# Reading a nanobody interface on DNA topoisomerase IV

An aspartate sat in a short loop of the target, DNA topoisomerase IV from Flavobacteriaceae, offering a binder both a negative charge and a stretch of polar backbone. Beside it ran strands bearing threonines and aliphatic side chains.

The target sequence, possibly a single domain: MKKIILLFCAFAMASCYEAKHDCTDFKTGKFVSEVTINGVKKSTTSIRTDALVIETYEGKTDTATIRWVNDCEYILQKLHPKNMAEKQAISIRILTTLEKKYTFEFGIVGSDARQKGTATQIN

The starting nanobody: QLQLVESGGGLVQAGGSLRLSCTASGSTRLMGWFRQGPGKEREFVAVIIWSSGKTYYVDSVKGRFTISRDNAKNTLYLQMNSLKSEDTAVYYCAAASVPNRDKLYWGKGTRVTVSS

Modelled complex:
């Protein structure tokens, strides 16, 4: 019985992720995110609100609009793009959550290229 | 649809104070202040999340500027203290409305000039 229970719990751990550690806990707040691009680690502080995301990277602030397409996925669009590349929308999908942390993937909408990162909610 | 009316801009000496107001014609999810200085891009200043009342500031104004609201009047305020010449800008009110989640609305702006 214990062995069957242990095996059942092991199989159910992916289902026990059911705890719905709900992506909606991260809809708004202040975050520090880290991504590695071309071998370079980049850290960004962001303020996420119902309609805007304000990102600060190396002392410079940039602003995007945000739209959630489901509980775990949102689209960013730069508010004042400086070139055609910046006009492309970015999709972010939250992959895993634990307490005040989550992992995510992101990429240009319509592209198969996705990169991963981690984020921590700091208030 | 959502209309934003700013007021309170003007000429003020460095070290002085000024209070900006912005009244929205309807319910909002978020209101904030942006500014554009001479020859500069429009930059974020401060924001308040309407539901929670949480506030956020750009670092350069933290401790000097205070964003606040009056929910009953749909009015946003920016108290600007210890003003510096680099605070000279047109200040814009921005808001996200409840009905149109994907659009930001902007006021026409109010000019703040800080003289040395």
């Amino acid at each position: 019985m214990k062995k069957i229970i242990l095996l059942f719990c092991a199989f159910a751990m992916a289902s026990c992720y059911e705890a719905k550690h709900d992506c909606t806990d991260f809809k708004t707040g202040k975050f520090v995110s880290e991504v590695t691009i071309n071998g370079v680690k980049k850290s960004t502080t962001s303020i996420r609100t119902d309609a805007l995301v304000i990102e600060t990277y190396e002392g410079k602030t940039d602003t995007a609009t945000i739209r959630w397409v489901n509980d775990c996925e949102y689209i960013l669009q730069k508010l004042h793009p400086k070139n055609m590349a910046e006009k492309q929308a970015i999709s972010i999908r939250i992959l895993t959550t634990l307490e005040k942390k989550y992992t995510f993937e992101f990429g240009i909408v319509g592209s198969d290229a996705r990169q991963k990162g981690t984020a921590t909610q700091i208030n | 649809q959502l209309q934003l009316v700013e007021s309170g801009g003007g000429l003020v000496q460095a070290g002085g104070s000024l209070r900006l107001s912005c009244t929205a014609s309807g319910s909002t999810r978020l209101m904030g202040w942006f500014r554009q200085g001479p020859g500069k891009e429009r930059e974020f200043v401060a924001v308040i999340i309407w539901s929670s009342g949480k506030t956020y500031y750009v670092d350069s104004v933290k401790g000097r500027f205070t964003i606040s609201r009056d929910n009953a009047k749909n009015t946003l305020y920016l108290q600007m203290n210890s003003l510096k010449s680099e605070d000279t800008a047109v200040y814009y009110c921005a808001a996200a409305s409840v009905p149109n989640r994907d659009k930001l609305y902007w006021g026409k702006g109010t000019r703040v000039t800080v003289s040395s």

All structures and binding effects were computed, and none was tested experimentally. Numbering ran sequentially along each chain, without an antibody scheme. At each step, a script mutated the best design so far, the incumbent.

## Around the aspartate loop

Step 1, A96Y, enlarged a binder alanine that only grazed target A51. Predicted affinity fell relative to the incumbent. The variant had no reliable pose, so contacts could not explain the loss, though the ring may have lacked room.

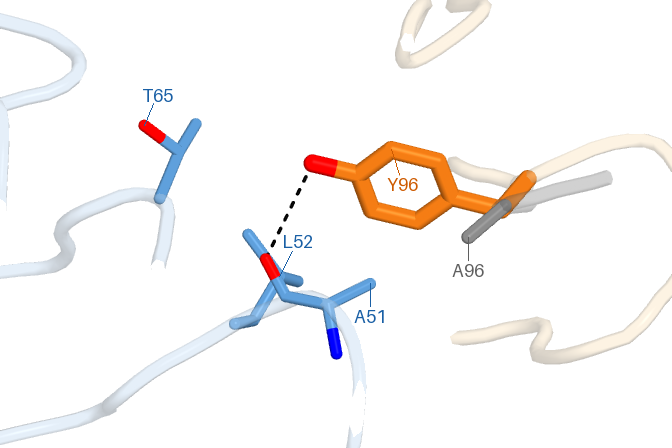
A96Y is shown near target A51, L52 and T65, with the old side chain gray, the new one orange and target residues blue. Only one of the repeated predictions is pictured each time, with dashes for its possible hydrogen bonds; only those that persist from model to model count as bonds in the text.

Step 2, R29W, replaced a binder arginine that hydrogen-bonded to the backbone of target D50. The variant was predicted to perform far worse than the incumbent. It could not be placed with confidence, perhaps because the starting design depended on that bond.

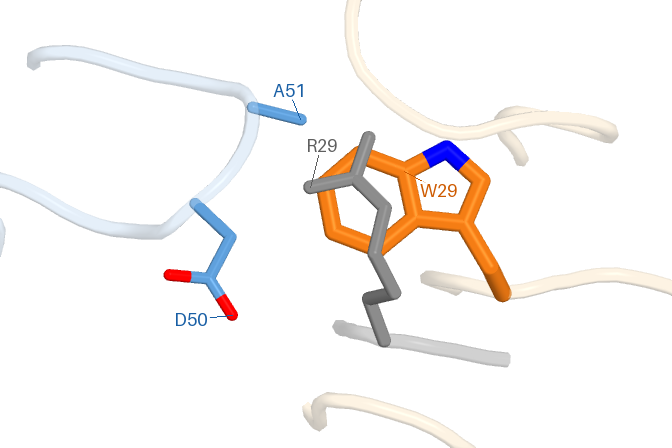
R29W is shown beside target D50 and A51.

Step 3, R29Q, exchanged the same hydrogen-bonding arginine for a shorter, neutral side chain. Per the model, binding moved sharply downward. Again no dependable pose emerged, suggesting that polarity alone could not substitute for arginine.

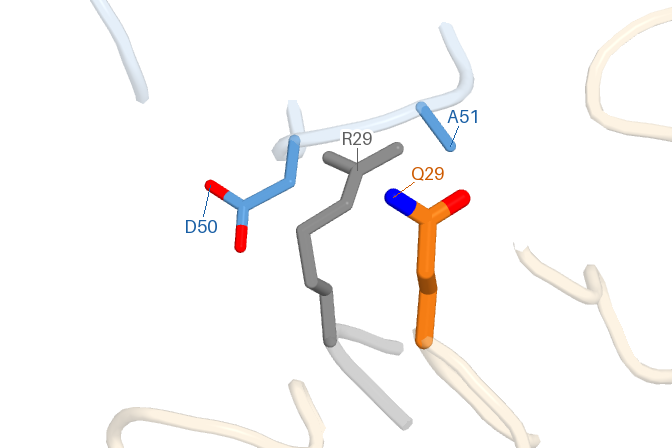
R29Q is shown beside target D50 and A51.

Step 4, R29Y, put tyrosine in place of that arginine at target D50. Predicted affinity fell far below the incumbent's, and the pose was uncertain. In this background, R29 plausibly supplied an important polar hold on the loop. The starting design remained the incumbent.

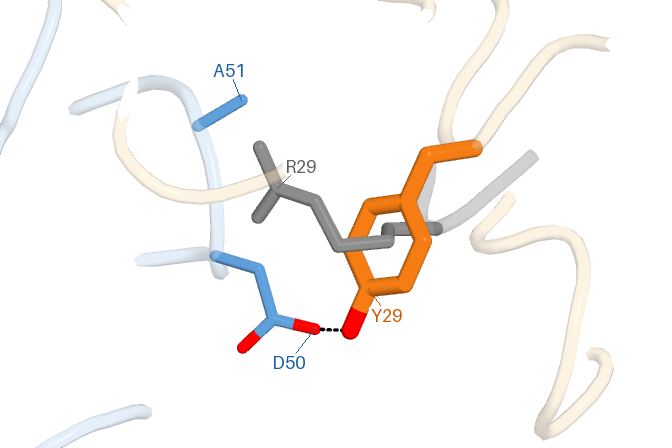
R29Y is shown beside target D50 and A51.

Step 5, L30E, changed a binder leucine resting against target T49. The variant was predicted to perform far better and became the incumbent. The glutamate hydrogen-bonded to target T49 and the backbone of D50 and A51, while also lying against A51. A carboxylate can accept bonds from hydroxyls and backbone NH groups, and these probably outweighed repulsion from the nearby aspartate.

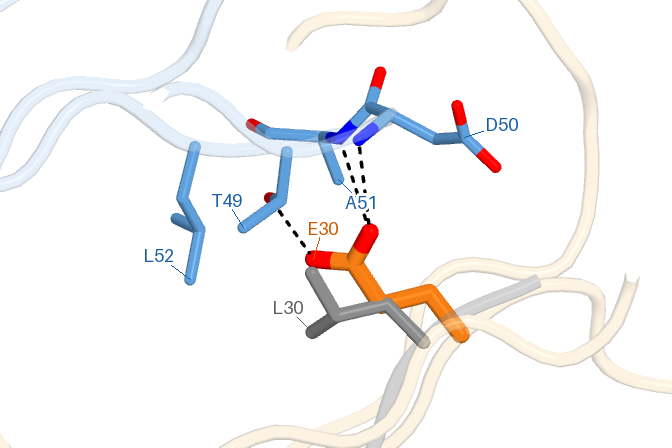
L30E is shown with target T49, D50, A51 and L52.

## The strand face and neighboring loops

Step 6, V47E + L104E, replaced a binder valine touching target T49 and a leucine touching target L52, T65 and L79. Modeled binding moved steeply downward. The nanobody adopted a different pose, with its E47 brushing target M84 and K87. Its E104 met target N83 and M84 and bonded to the backbone of M84 and A85. Charge probably suited the original packing poorly, but neither mutation could be blamed alone.

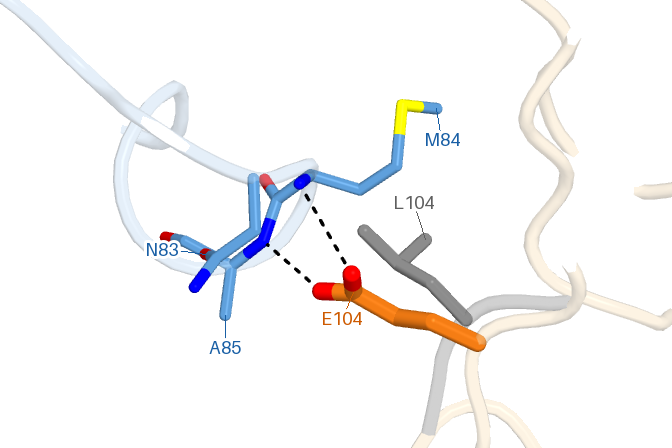
L104E is shown near target N83, M84 and A85, with the old binder laid onto the new pose.

Step 7, E30L + R101P, changed the binder glutamate bonded to target T49, D50 and A51, along with an arginine that had no consistent partner. Predicted affinity fell far below the incumbent's. Binder L30 merely rested on target A51 and L52, and P101 grazed A51. Binder R29 traded its bond to the backbone of target D50 for a salt bridge with that residue. Given step 5, losing the glutamate was the likely cause, although proline may have contributed.

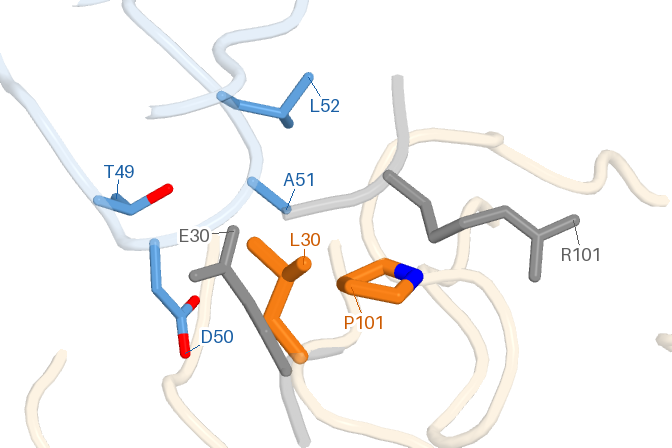
E30L + R101P is shown with target T49, D50, A51 and L52.

Step 8, N100Y, replaced a binder asparagine in faint contact with target R67 and W68. The variant was predicted to perform on par with the incumbent and was not kept. Tyrosine found no lasting contact, and there had apparently been little to lose in this design.

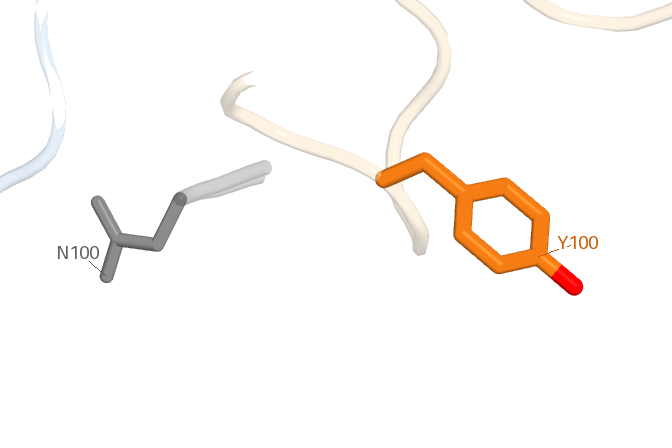
N100Y is shown with the old binder laid onto the new pose and no target residue close enough to draw.

Step 9, I49L, reshaped a binder side chain lying against target T28 and T49. Per the model, binding moved neither up nor down, and the incumbent stayed. Leucine kept both contacts, suggesting some tolerance of aliphatic shape. Elsewhere, binder R42 gained contact with target H80, while binder R29 lost its packing against target D50.

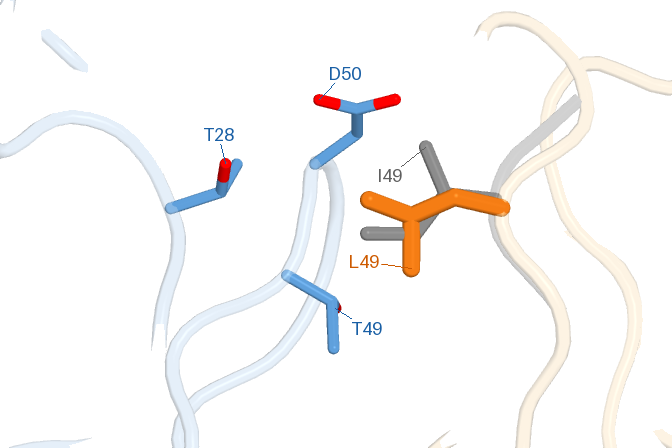
I49L is shown with target T28, T49 and D50.

## The aspartate loop and the W68 strand

Step 10 repeated R29Y, now with binder E30 present. The arginine had bonded to the backbone of target D50 and leaned on D50 and A51. Predicted affinity rose, making this variant the incumbent. Tyrosine lay against target D50, and two hydrogen bonds appeared: from the backbone of binder W50 to target D50, and from binder N100 to the backbone of target W68.

The same mutation had been very costly in step 4. Plausibly, binder E30 now secured the loop and freed its neighbor for packing. A verdict on a mutation thus belonged to the background in which it was tested.

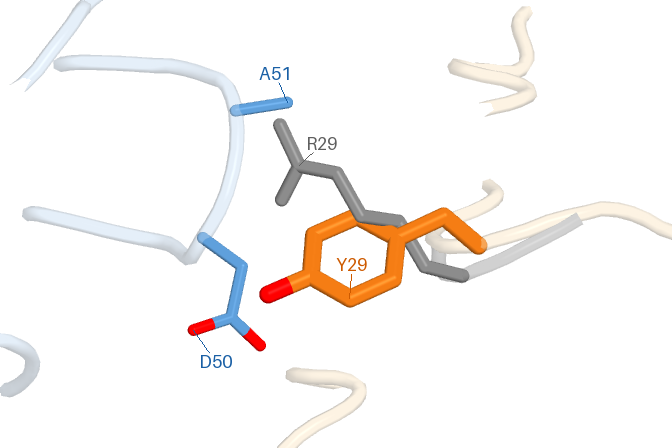
R29Y is shown next to target D50 and A51.

Step 11, E30N, put a shorter, neutral amide in place of the binder glutamate bonded to target T49, D50 and A51. The variant was predicted to perform far worse than the incumbent. No trustworthy pose emerged. Together with the leucine results, this suggested that the loop needed glutamate's reach, its charge, or both.

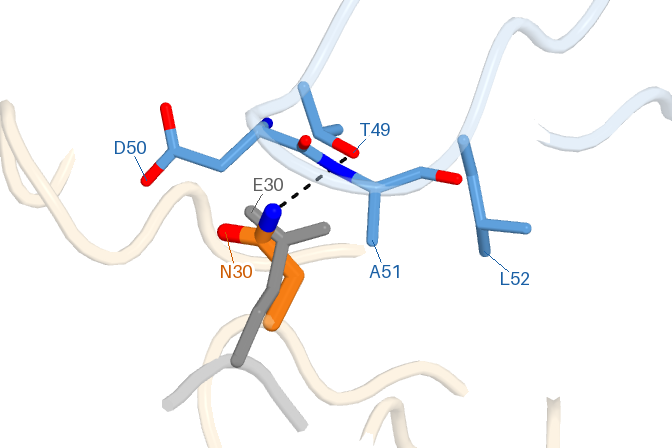
E30N is shown with target T49, D50, A51 and L52.

Step 12, N100W, replaced the binder asparagine that now touched target R67 and W68 and bonded to the W68 backbone. Modeled binding moved downward. Tryptophan only skimmed target R67. Unlike in step 8, there was a hydrogen bond to lose, which probably explained why an aromatic replacement now carried a cost.

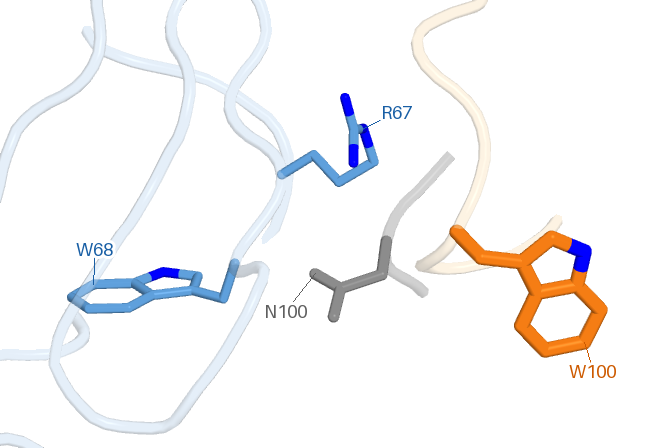
N100W is shown near target R67 and W68.

## The threonines and hydrophobic patches

Step 13, I49V + R101S, shortened the binder isoleucine on target T28 and T49 and an arginine without a steady partner. Predicted affinity rose, and both mutations entered the incumbent. Valine retained both threonine contacts, and serine lightly touched target I66. Binder F34 gained contact with target L79, while binder L104 left target L52. The smaller residues may have let the surfaces settle differently, but neither was tested alone.

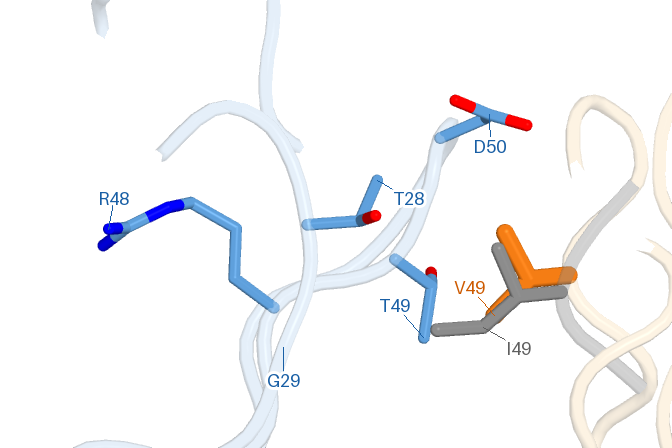
I49V is shown with target T28, G29, R48, T49 and D50.

Step 14, Y56R + L104R, replaced a binder tyrosine lying on target G29 and I47 and the leucine on target T65 and L79. The variant was predicted to perform far worse than the incumbent. Its placement was unreliable. Putting charges against largely nonpolar surfaces was a plausible cause, though the two effects could not be separated.

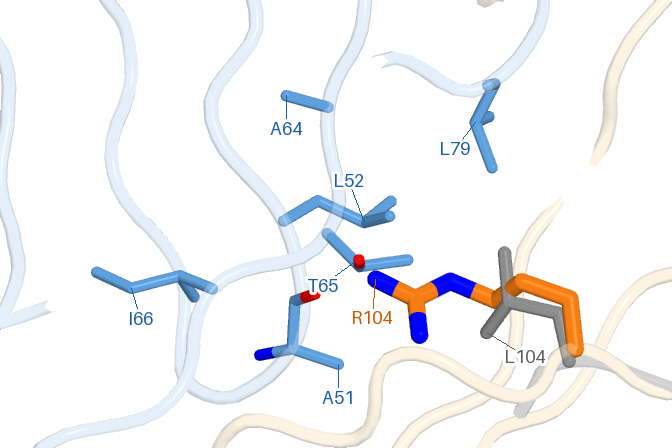
L104R is shown near target L52, T65, L79 and their neighbors, with the variant laid onto the earlier design's pose.

Step 15, L104F, changed only that leucine on target T65 and L79. Per the model, binding moved downward. Phenylalanine contacted target A51, L52 and T65 but no longer L79. Hydrophobicity alone seemed insufficient, and leucine's shape may have fitted better.

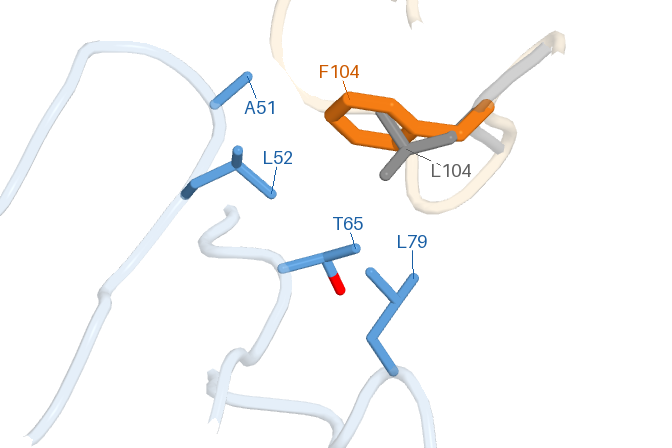
L104F is shown with target A51, L52, T65 and L79.

## Partners of the aspartate

Step 16, S51K, replaced a binder serine that hydrogen-bonded to target D50 through both its backbone and its hydroxyl. Predicted affinity fell relative to the incumbent. Despite its opposite charge, lysine scarcely contacted the aspartate. Two well-placed hydrogen bonds were apparently worth more than a charge on a flexible chain.

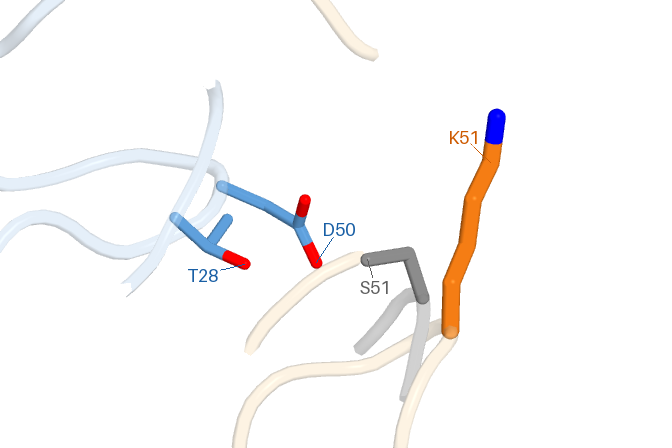
S51K is shown near target T28 and D50.

Step 17, Y29F, removed the hydroxyl from the binder ring resting on target D50. The variant was predicted to perform on par with the incumbent, which kept its tyrosine. Phenylalanine made the same contact, so the hydroxyl probably added little.

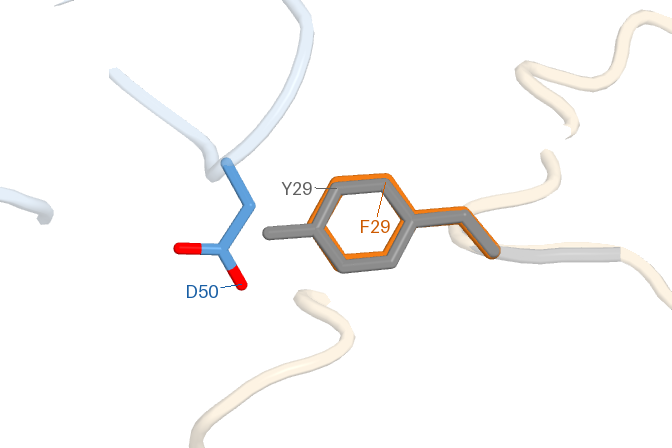
Y29F is shown beside target D50.

Step 18, S51R + N100D, changed the binder serine bonded to target D50 and the asparagine that touched target R67 and bonded to the W68 backbone. Modeled binding moved downward. Binder R51 kept its backbone bond and formed a salt bridge with target D50, but approached the positive target K27. Binder D100 still bonded to the backbone of target W68 and packed against W68 instead of R67. Repulsion or the lost serine hydroxyl might have mattered, but either mutation could have contributed.

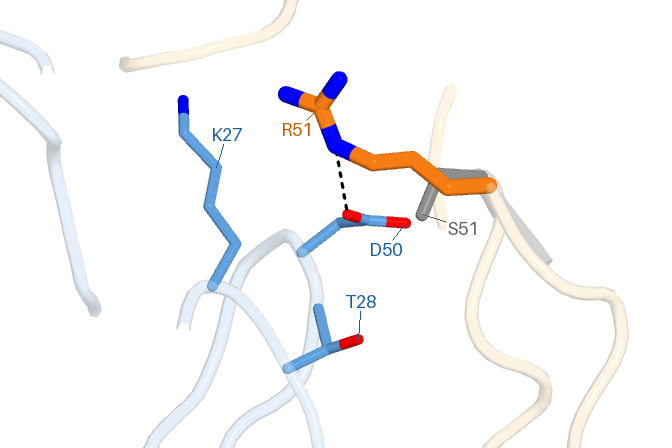
S51R is shown with target K27, T28 and D50.

Step 19, W50E, replaced a binder tryptophan whose backbone bonded to target D50. Predicted affinity stayed level, and the incumbent was retained. Glutamate preserved that bond and lay against the aspartate, while binder N100 lost contact with target R67. The position was probably tolerant because its bond came from the main chain.

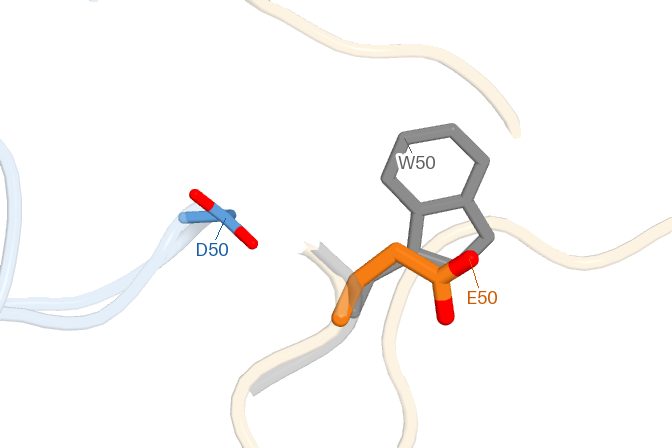
W50E is shown beside target D50.

## The whole interface

The best design was the incumbent from step 13, carrying R29Y + L30E + I49V + R101S. It was predicted to bind far better than the starting nanobody, and its interface was modeled with confidence.

Its sequence: QLQLVESGGGLVQAGGSLRLSCTASGSTYEMGWFRQGPGKEREFVAVIVWSSGKTYYVDSVKGRFTISRDNAKNTLYLQMNSLKSEDTAVYYCAAASVPNSDKLYWGKGTRVTVSS

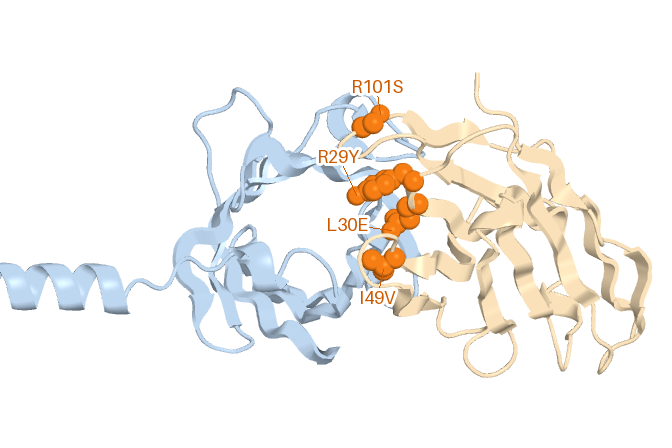
The final complex is shown with the target pale blue, the binder pale orange and side chains that differ from the start as orange spheres.

Above all, the predictions favored glutamate at binder position 30, hydrogen-bonded to the target loop from T49 to A51. With that anchor present, they favored tyrosine or phenylalanine at binder position 29. They also preferred serine at 51 against target D50 and asparagine at 100 against the backbone of target W68. Binder position 50 accepted either tryptophan or glutamate.

Around these bonds, the favored design had an aliphatic residue at binder position 49, with valine doing best in company with serine at 101, and leucine at 104. Binder F34, F44, V47, Y56 and W106 supplied further packing, and binder E41 formed a salt bridge with target K82, though none of these was tested individually.

The predictions argued against leucine or asparagine at binder position 30, tyrosine at 96, tryptophan at 100, phenylalanine at 104, and pairs of new charges at packing positions. They also gave no reward for meeting the target's aspartate with a long positive side chain at binder position 51, where a small hydrogen-bond donor fared better.